# Design review: a nanobody against ThiS

The target was the bacterial sulfur carrier protein ThiS.

Target sequence: MNVTVNGTTRQLPGATSIADLLKELGVSSEGTAVALNGAVVPRKEHGTTMLAAEDVVEVIRAVAGG

Starting nanobody, numbered sequentially along the chain: QVQLVESGGGLVQPGGSLRLSCAASGFTFSSHYMTWVRQAPGKGPEWIAVILTNGAVLRTDSTKGRFTISRDNAKNTLYLQMTSLKPEDTALYYCAKYDVINQVSEIGYRGPGTQVTVSS

A model of the two together, with the target as the first chain:
């Protein structure tokens, strides 16, 4: 299935969760804010929230660097 | 040269309100996600909220409903409206600019901050 992540289309397996996507991107759920189709996905729901074709995902590091 | 300059902090009584401003220059403001972060003395940084280029907002639960992030792209300015302030809101507040690094949005530059002190 195709999803958009931070403005870039990615091909993902049909059984991909938000947590799976974050692992593929190399970031953890801790310190990462996620929006799915404009709605916040709480960290506790990253592992149970499944992606669908044409979903739009924003992956945002929420912890201040430096 | 990216610059972010915060203002609007100060001493305020509990229950009061403040509006923080962040003046941006040196980059295309309307093309970047922007955020507010606070840091209390002796504590790690606490992310408050991010506003996306389309105006959508993601925010932390810890300030639930009391803080509103907004932006005015015509004025290159980010705002944080703070209401019902409490002593635990006392912190240095700074704005930051996001960049996309390896397909993830990450903080790339941040300002020096403006102090907010909530005390009776």

All structures and binding changes described here were predicted by computation, and none was measured.

## 1. Ala56→Gly, Tyr98→Glu and Gln103→Gly

In the starting binder, Ala56 of CDR2 had no steady target contact. In CDR3, Tyr98 lay against target Ile60 and hydrogen-bonded to the Arg61 backbone, while Gln103 bonded to target Arg10 and, through its own backbone, Asn6. Once the three edits were made, the predicted interaction was strengthened, and this candidate became the working design.

Glu98 only grazed target Ile60 and Arg61, Gly103 kept just the backbone bond, and Gly56 made no steady contact. Binder Trp47 and Leu52 gained contacts with target Val63 and Glu58, respectively, while binder Arg110 lost its bond to the target Gly65 backbone. These mixed changes did not explain the gain or single out an edit.

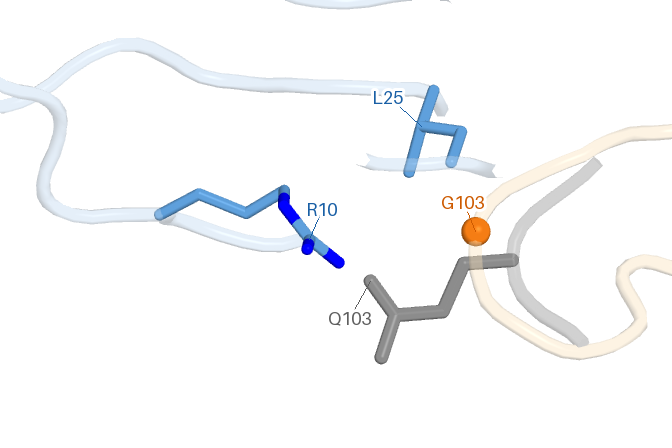
Gln103→Gly, with the old side chain in gray, the new residue in orange, and target Arg10 and Leu25 in blue. Throughout, dashed lines are the polar contacts of just the one model drawn; the text goes by what most predictions agree on, which may be fewer bonds.

## 2. Val100→Trp, Gly103→Asp and Glu106→His

In CDR3, Val100 and the Gly103 backbone met target Asn6, and Glu106 rested against target Arg61. Bearing these substitutions, the binder was predicted to bind far less strongly, and the working design stood.

No reliable pose emerged. Crowding by tryptophan or removal of an acid beside the arginine could have contributed, but the effects were not separable.

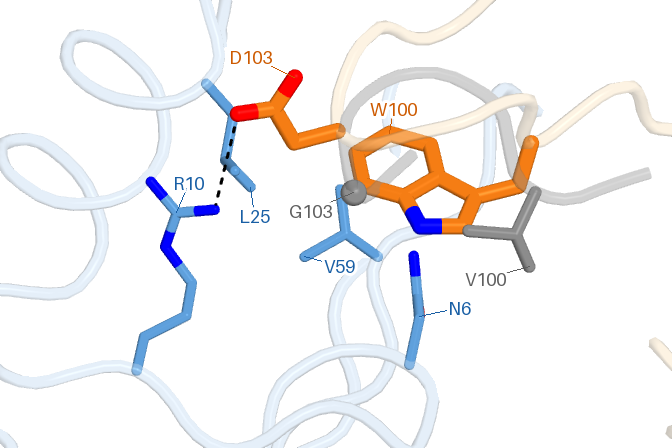
Gly103→Asp and Val100→Trp, with target Asn6, Arg10, Leu25 and Val59.

## 3. Tyr33→Val

Tyr33 of CDR1 hydrogen-bonded to target Asn6 and Glu58 and leaned on Ile60. The predicted affinity conferred by valine trailed that of the working design, and the edit was dropped.

The binder could not be placed with confidence. Valine lacks both the reach and the hydroxyl of tyrosine, so it probably could not replace those bonds.

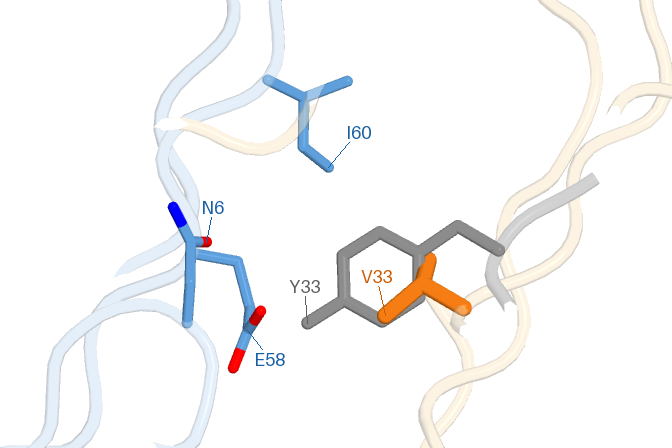
Tyr33→Val, with target Asn6, Glu58 and Ile60.

## 4. Leu58→Ile

Leu58 of CDR2 covered a hydrophobic patch formed by target Ala33, Val34, Ala35 and Ile60. Computed affinity following the edit turned out about the same, and leucine stayed.

Ile58 touched target Ala33 and Val40, while binder Leu52 picked up Ile60. One set of nonpolar contacts appeared to have been traded for a comparable one.

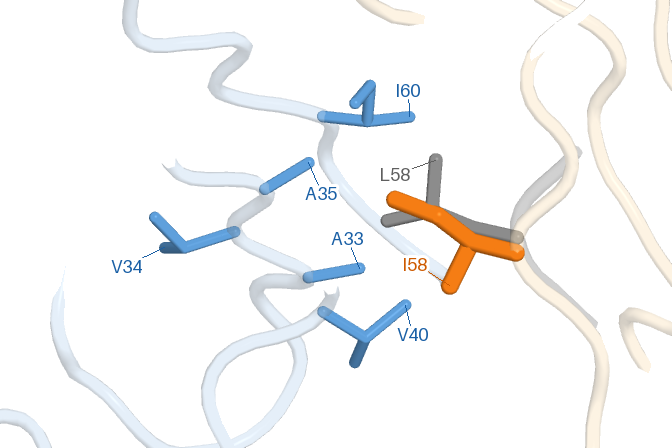
Leu58→Ile, with target Ala33, Val34, Ala35, Val40 and Ile60.

## 5. Gly56→Leu

Gly56 of CDR2 had no lasting contact with the target. When leucine was modeled there, the complex was stabilized, and the edit entered the working design.

Leu56 reached Gly38 in a target loop. Glycine leaves its backbone accessible, and covering it with a nonpolar side chain plausibly extended the interface.

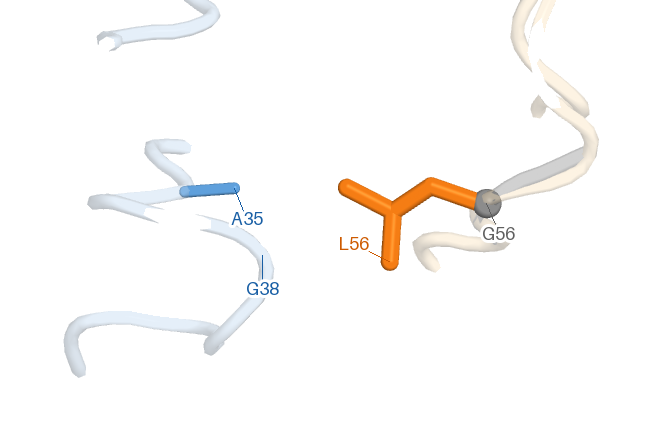
Gly56→Leu, with target Ala35 and Gly38.

## 6. Val104→Phe

Val104 of CDR3 sat among target Leu25, Val27, Val59 and Arg61. Once phenylalanine was introduced, the predicted interaction was severely undermined, so valine was retained.

The binding geometry became uncertain. Both residues are hydrophobic, which suggested a problem of size: the ring was probably too large for this recess.

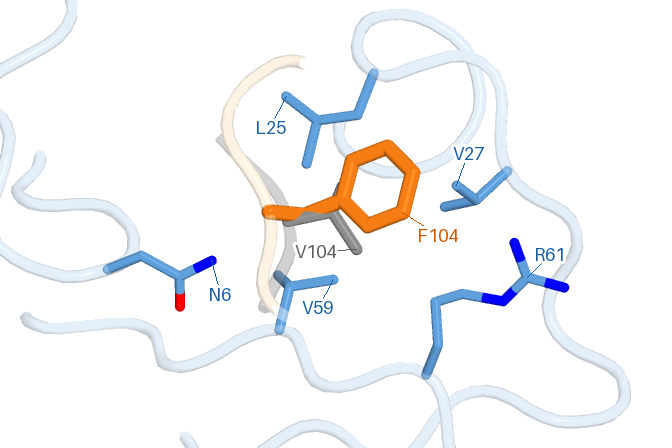
Val104→Phe, with target Leu25, Val27, Val59 and Arg61.

## 7. Leu58→Asp

Binder Leu58 now contacted target Ala33, Val34, Ala35, Val40 and Ile60. Bearing aspartate instead, the binder was expected to bind less strongly, and the candidate was set aside.

Asp58 kept only target Ala33, although binder Leu52 reached Ile60. A short, charged side chain likely covered the patch poorly and found no partner to repay the cost of shedding water.

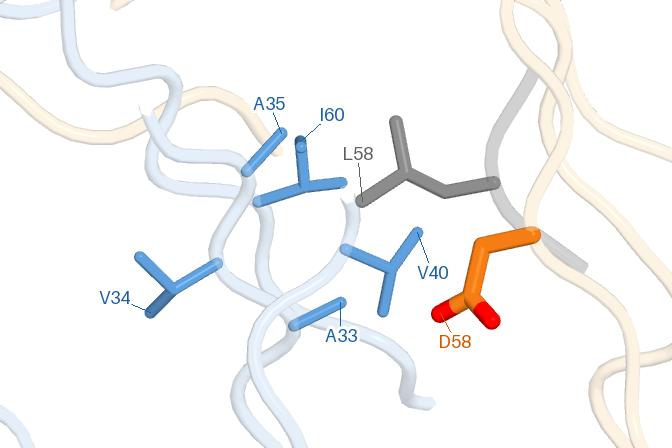
Leu58→Asp, with target Ala33, Val34, Ala35, Val40 and Ile60.

## 8. Leu56→Gly, Glu98→Trp and Ser105→Leu

Binder Leu56 touched target Gly38, and binder Glu98 skimmed target Ile60. Ser105 of CDR3 lay against the same isoleucine and formed backbone-to-backbone hydrogen bonds with target Val59 and Arg61. Predicted affinity following the edits turned out far lower, and none was kept.

There was no dependable pose to inspect. Gly56 undid an earlier gain, and the two bulkier residues may have disturbed the pairing with the target strand.

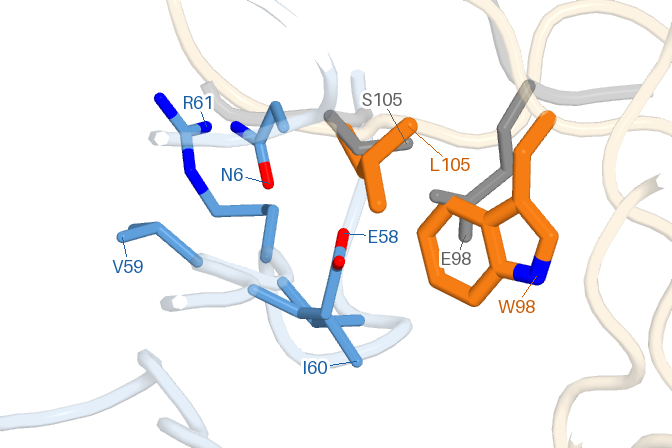
Ser105→Leu and Glu98→Trp, with target Glu58, Val59, Ile60 and Arg61.

## 9. Leu58→Val, Val100→Leu and Ser105→Phe

In the binder, Leu58 covered the hydrophobic patch, Val100 touched target Asn6, and Ser105 paired with the target strand. The computed affinity of this candidate fell far behind that of the working design, which was kept.

Its placement was unresolved. A ring at position 105 might have forced the backbones apart, though either accompanying edit could also have cost binding.

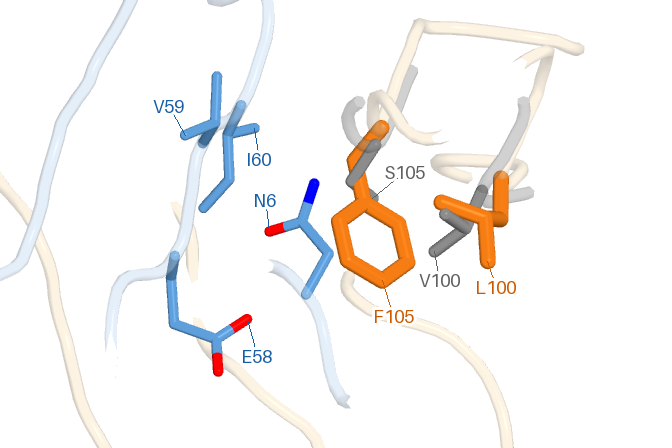
Ser105→Phe and Val100→Leu, with target Asn6, Glu58, Val59 and Ile60.

## 10. His32→Tyr, Leu56→Ala and Ser105→Leu

His32 of CDR1 had no steady target partner, whereas binder Leu56 met target Gly38 and binder Ser105 ran alongside target Val59 to Arg61. When these edits were modeled, the complex was greatly destabilized, and all were discarded.

No trustworthy arrangement was found. Suspicion again fell on a larger residue at position 105, but this candidate did not isolate it.

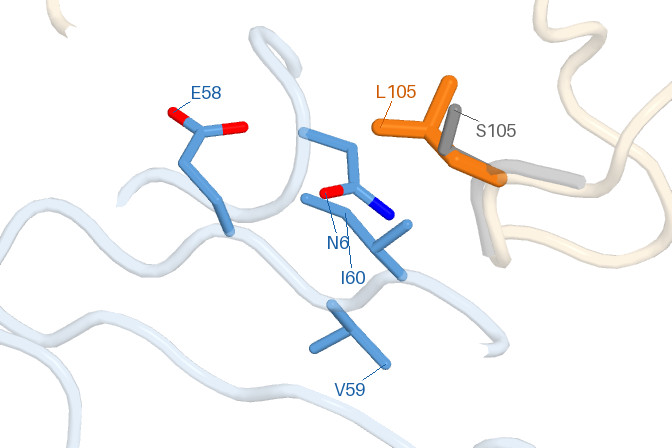
Ser105→Leu, with target Asn6, Glu58, Val59 and Ile60.

## 11. Tyr33→Asn, Leu58→Phe and Val104→Tyr

Binder Tyr33 bonded to target Glu58 and touched Ile60, while binder Leu58 and Val104 occupied the hydrophobic patch and the recess. Once all three were replaced, the predicted interaction was sharply undermined, leaving the working design in place.

The new contacts could not be read reliably. Single edits at positions 33 and 104 had already fared poorly, making these plausible causes and leaving the effect of Phe58 unknown.

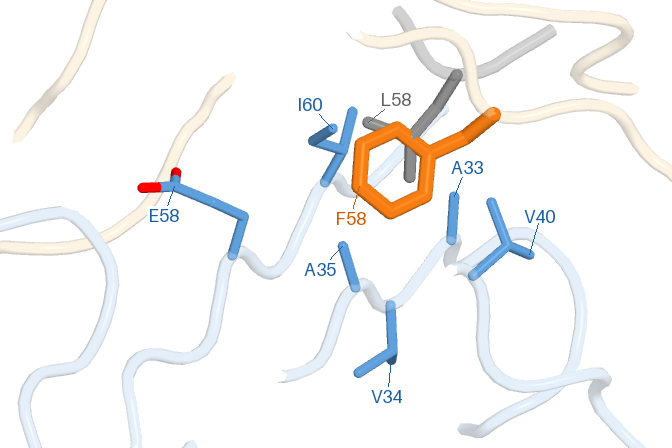
Leu58→Phe, with target Ala33, Val34, Ala35, Val40 and Ile60.

## 12. Ser105→Arg

Binder Ser105 held the backbone of target Val59 and Arg61 and sat close to Ile60. Bearing arginine there, the binder was predicted to bind much less strongly, and serine stayed.

No well-defined pose resulted. This single edit supported the inference that close backbone pairing left little room for a large side chain, although arginine's charge may also have mattered.

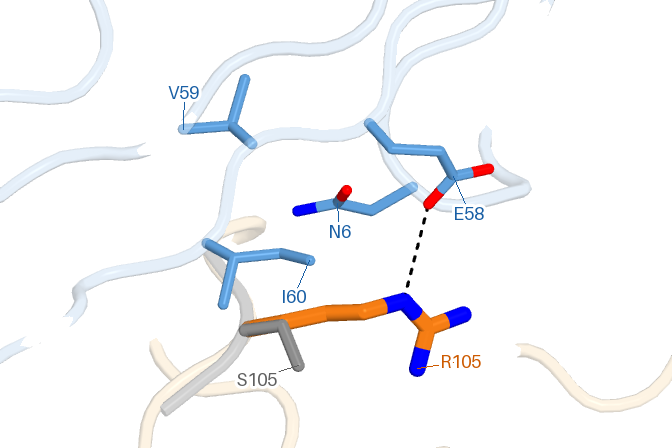
Ser105→Arg, with target Asn6, Glu58, Val59 and Ile60.

## 13. Leu58→Phe

Binder Leu58 lay across target Ala33, Val34, Ala35, Val40 and Ile60. The predicted affinity conferred by phenylalanine alone exceeded that of the working design, and the edit was carried forward.

Phe58 kept the same partners. Binder Leu52 gained target Ile60, and binder Leu56 shifted from target Gly38 to Val40. The broad nonpolar ring probably covered the patch more fully, which pointed to the other edits as the source of the loss in candidate 11.

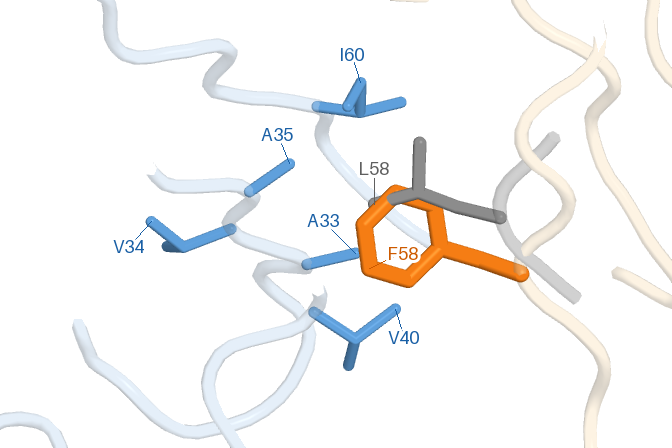
Leu58→Phe, with target Ala33, Val34, Ala35, Val40 and Ile60.

## 14. Phe58→Tyr

This edit added a hydroxyl to the binder ring that spanned the hydrophobic patch. Computed affinity following the change turned out far lower, so phenylalanine was retained.

Tyr58 touched only target Ala33 and Val40, and binder Leu56 regained target Gly38. The hydroxyl likely found neither room nor a hydrogen-bond partner and displaced the ring.

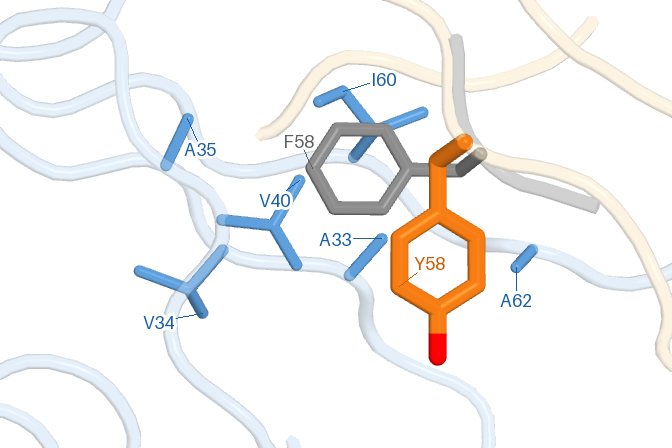
Phe58→Tyr, with target Ala33, Val34, Ala35, Val40, Ile60 and Ala62.

## 15. Gly103→Gln

Gly103 of CDR3 offered only a backbone hydrogen bond to target Asn6. When the original glutamine was modeled back in, the complex was stabilized, and this became the working design.

Gln103 kept that bond, added others to target Arg10 and the backbones of Val5 and Thr8, and nestled against the latter two. Its amide, both donor and acceptor, seemed well suited to these polar groups. Candidate 1 may therefore have improved despite losing it.

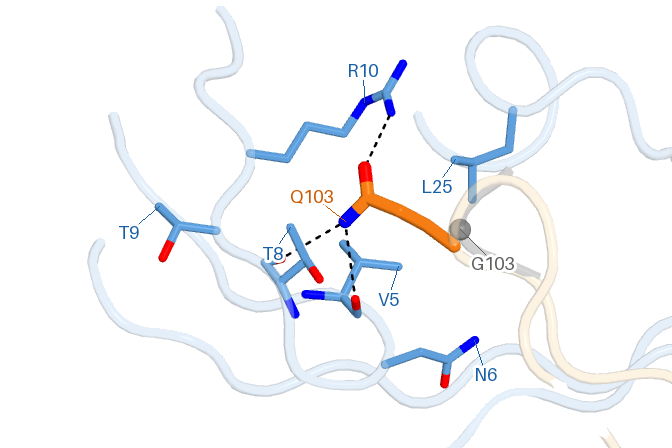
Gly103→Gln, with target Val5, Asn6, Thr8 and Arg10.

## 16. Val50→Ile

Val50 of CDR2 pressed against target Ile60. Once it was lengthened to isoleucine, the predicted interaction was heavily undermined, and the edit was dropped.

The prediction did not settle on a credible pose. With binder Tyr33, Leu52 and Ser105 also gathered around that target residue, even one extra carbon may have been too much.

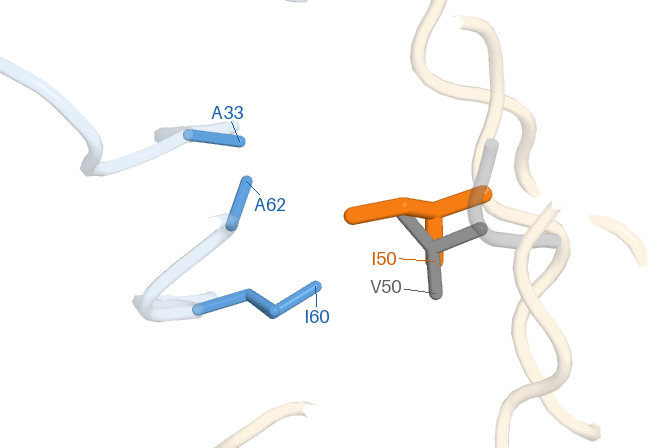
Val50→Ile, with target Ala33, Ile60 and Ala62.

## 17. Phe58→Ile, Ser105→Leu and Glu106→Trp

In the binder, Phe58 covered target Ala33 to Ala35 and Val40, Ser105 paired with the target strand, and Glu106 touched target Arg61. Bearing the three substitutions, the binder was expected to bind far less strongly, and none was adopted.

The pose was too uncertain to interpret. The result matched every other enlargement of Ser105, though the other edits may have shared responsibility.

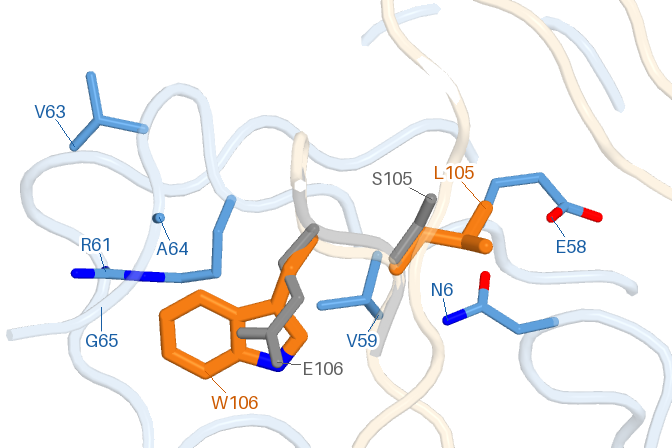
Ser105→Leu and Glu106→Trp, with target Glu58, Val59, Arg61 and Val63.

## 18. Ile107→Ser

Ile107 of CDR3 rested on Ala64 in the target's C-terminal tail. The predicted affinity conferred by serine trailed that of the working design by a wide margin, and isoleucine stayed.

Ser107 made no persistent contact, and binder framework residue Val37 also lost target Ala64. Isoleucine probably formed one wall of a nonpolar seat for the tail, which a small polar residue could not supply.

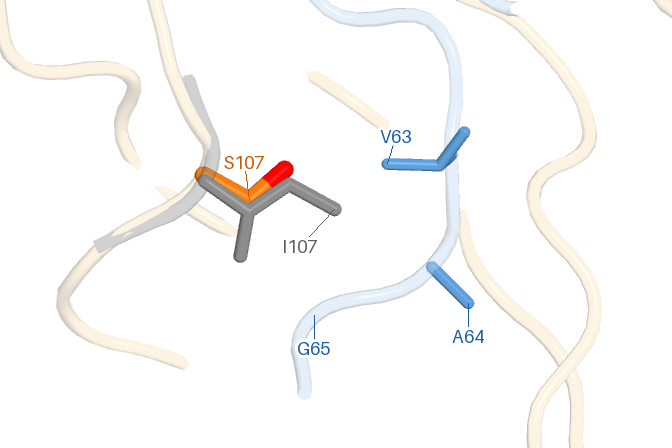
Ile107→Ser, with target Val63, Ala64 and Gly65.

## The resulting design and the target's preferences

Candidate 15 was the best overall and was predicted to bind far better than the start, with a confidently modeled interface. Its net edits were Ala56→Leu, Leu58→Phe and Tyr98→Glu, the last never tested alone.

Final sequence: QVQLVESGGGLVQPGGSLRLSCAASGFTFSSHYMTWVRQAPGKGPEWIAVILTNGLVFRTDSTKGRFTISRDNAKNTLYLQMTSLKPEDTALYYCAKEDVINQVSEIGYRGPGTQVTVSS

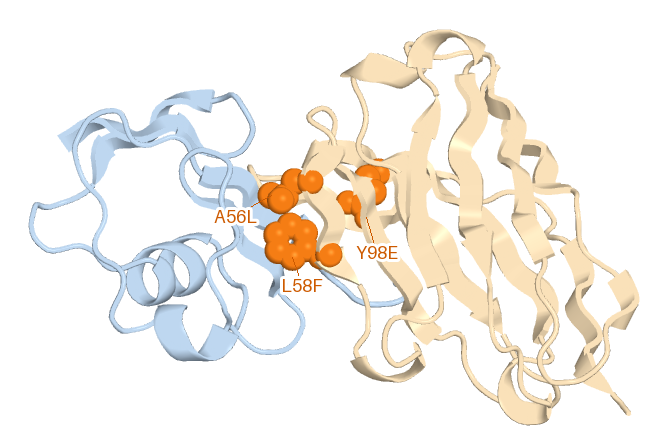
The final complex, with the target in pale blue, the binder in pale orange and side chains that differ from the start as orange spheres.

The predictions favored a CDR3 that paired its backbone with target Val59 and Arg61 through a small residue, Ser105. Next to it, they favored compact Val104 in the hydrophobic recess and Gln103 for hydrogen bonds to target Val5, Asn6, Thr8 and Arg10. Nonpolar Ile107 held the target's tail together with framework Val37, Pro45 and Trp47.

In the other binder loops, the preference was for Phe58 over the patch around target Ala33, Leu56 at its edge, Val50 against target Ile60, and Tyr33 reaching target Glu58. The predictions argued against added bulk at binder positions 50, 104 and 105, an acid or hydroxyl at 58, and shorter side chains at 33 and 107.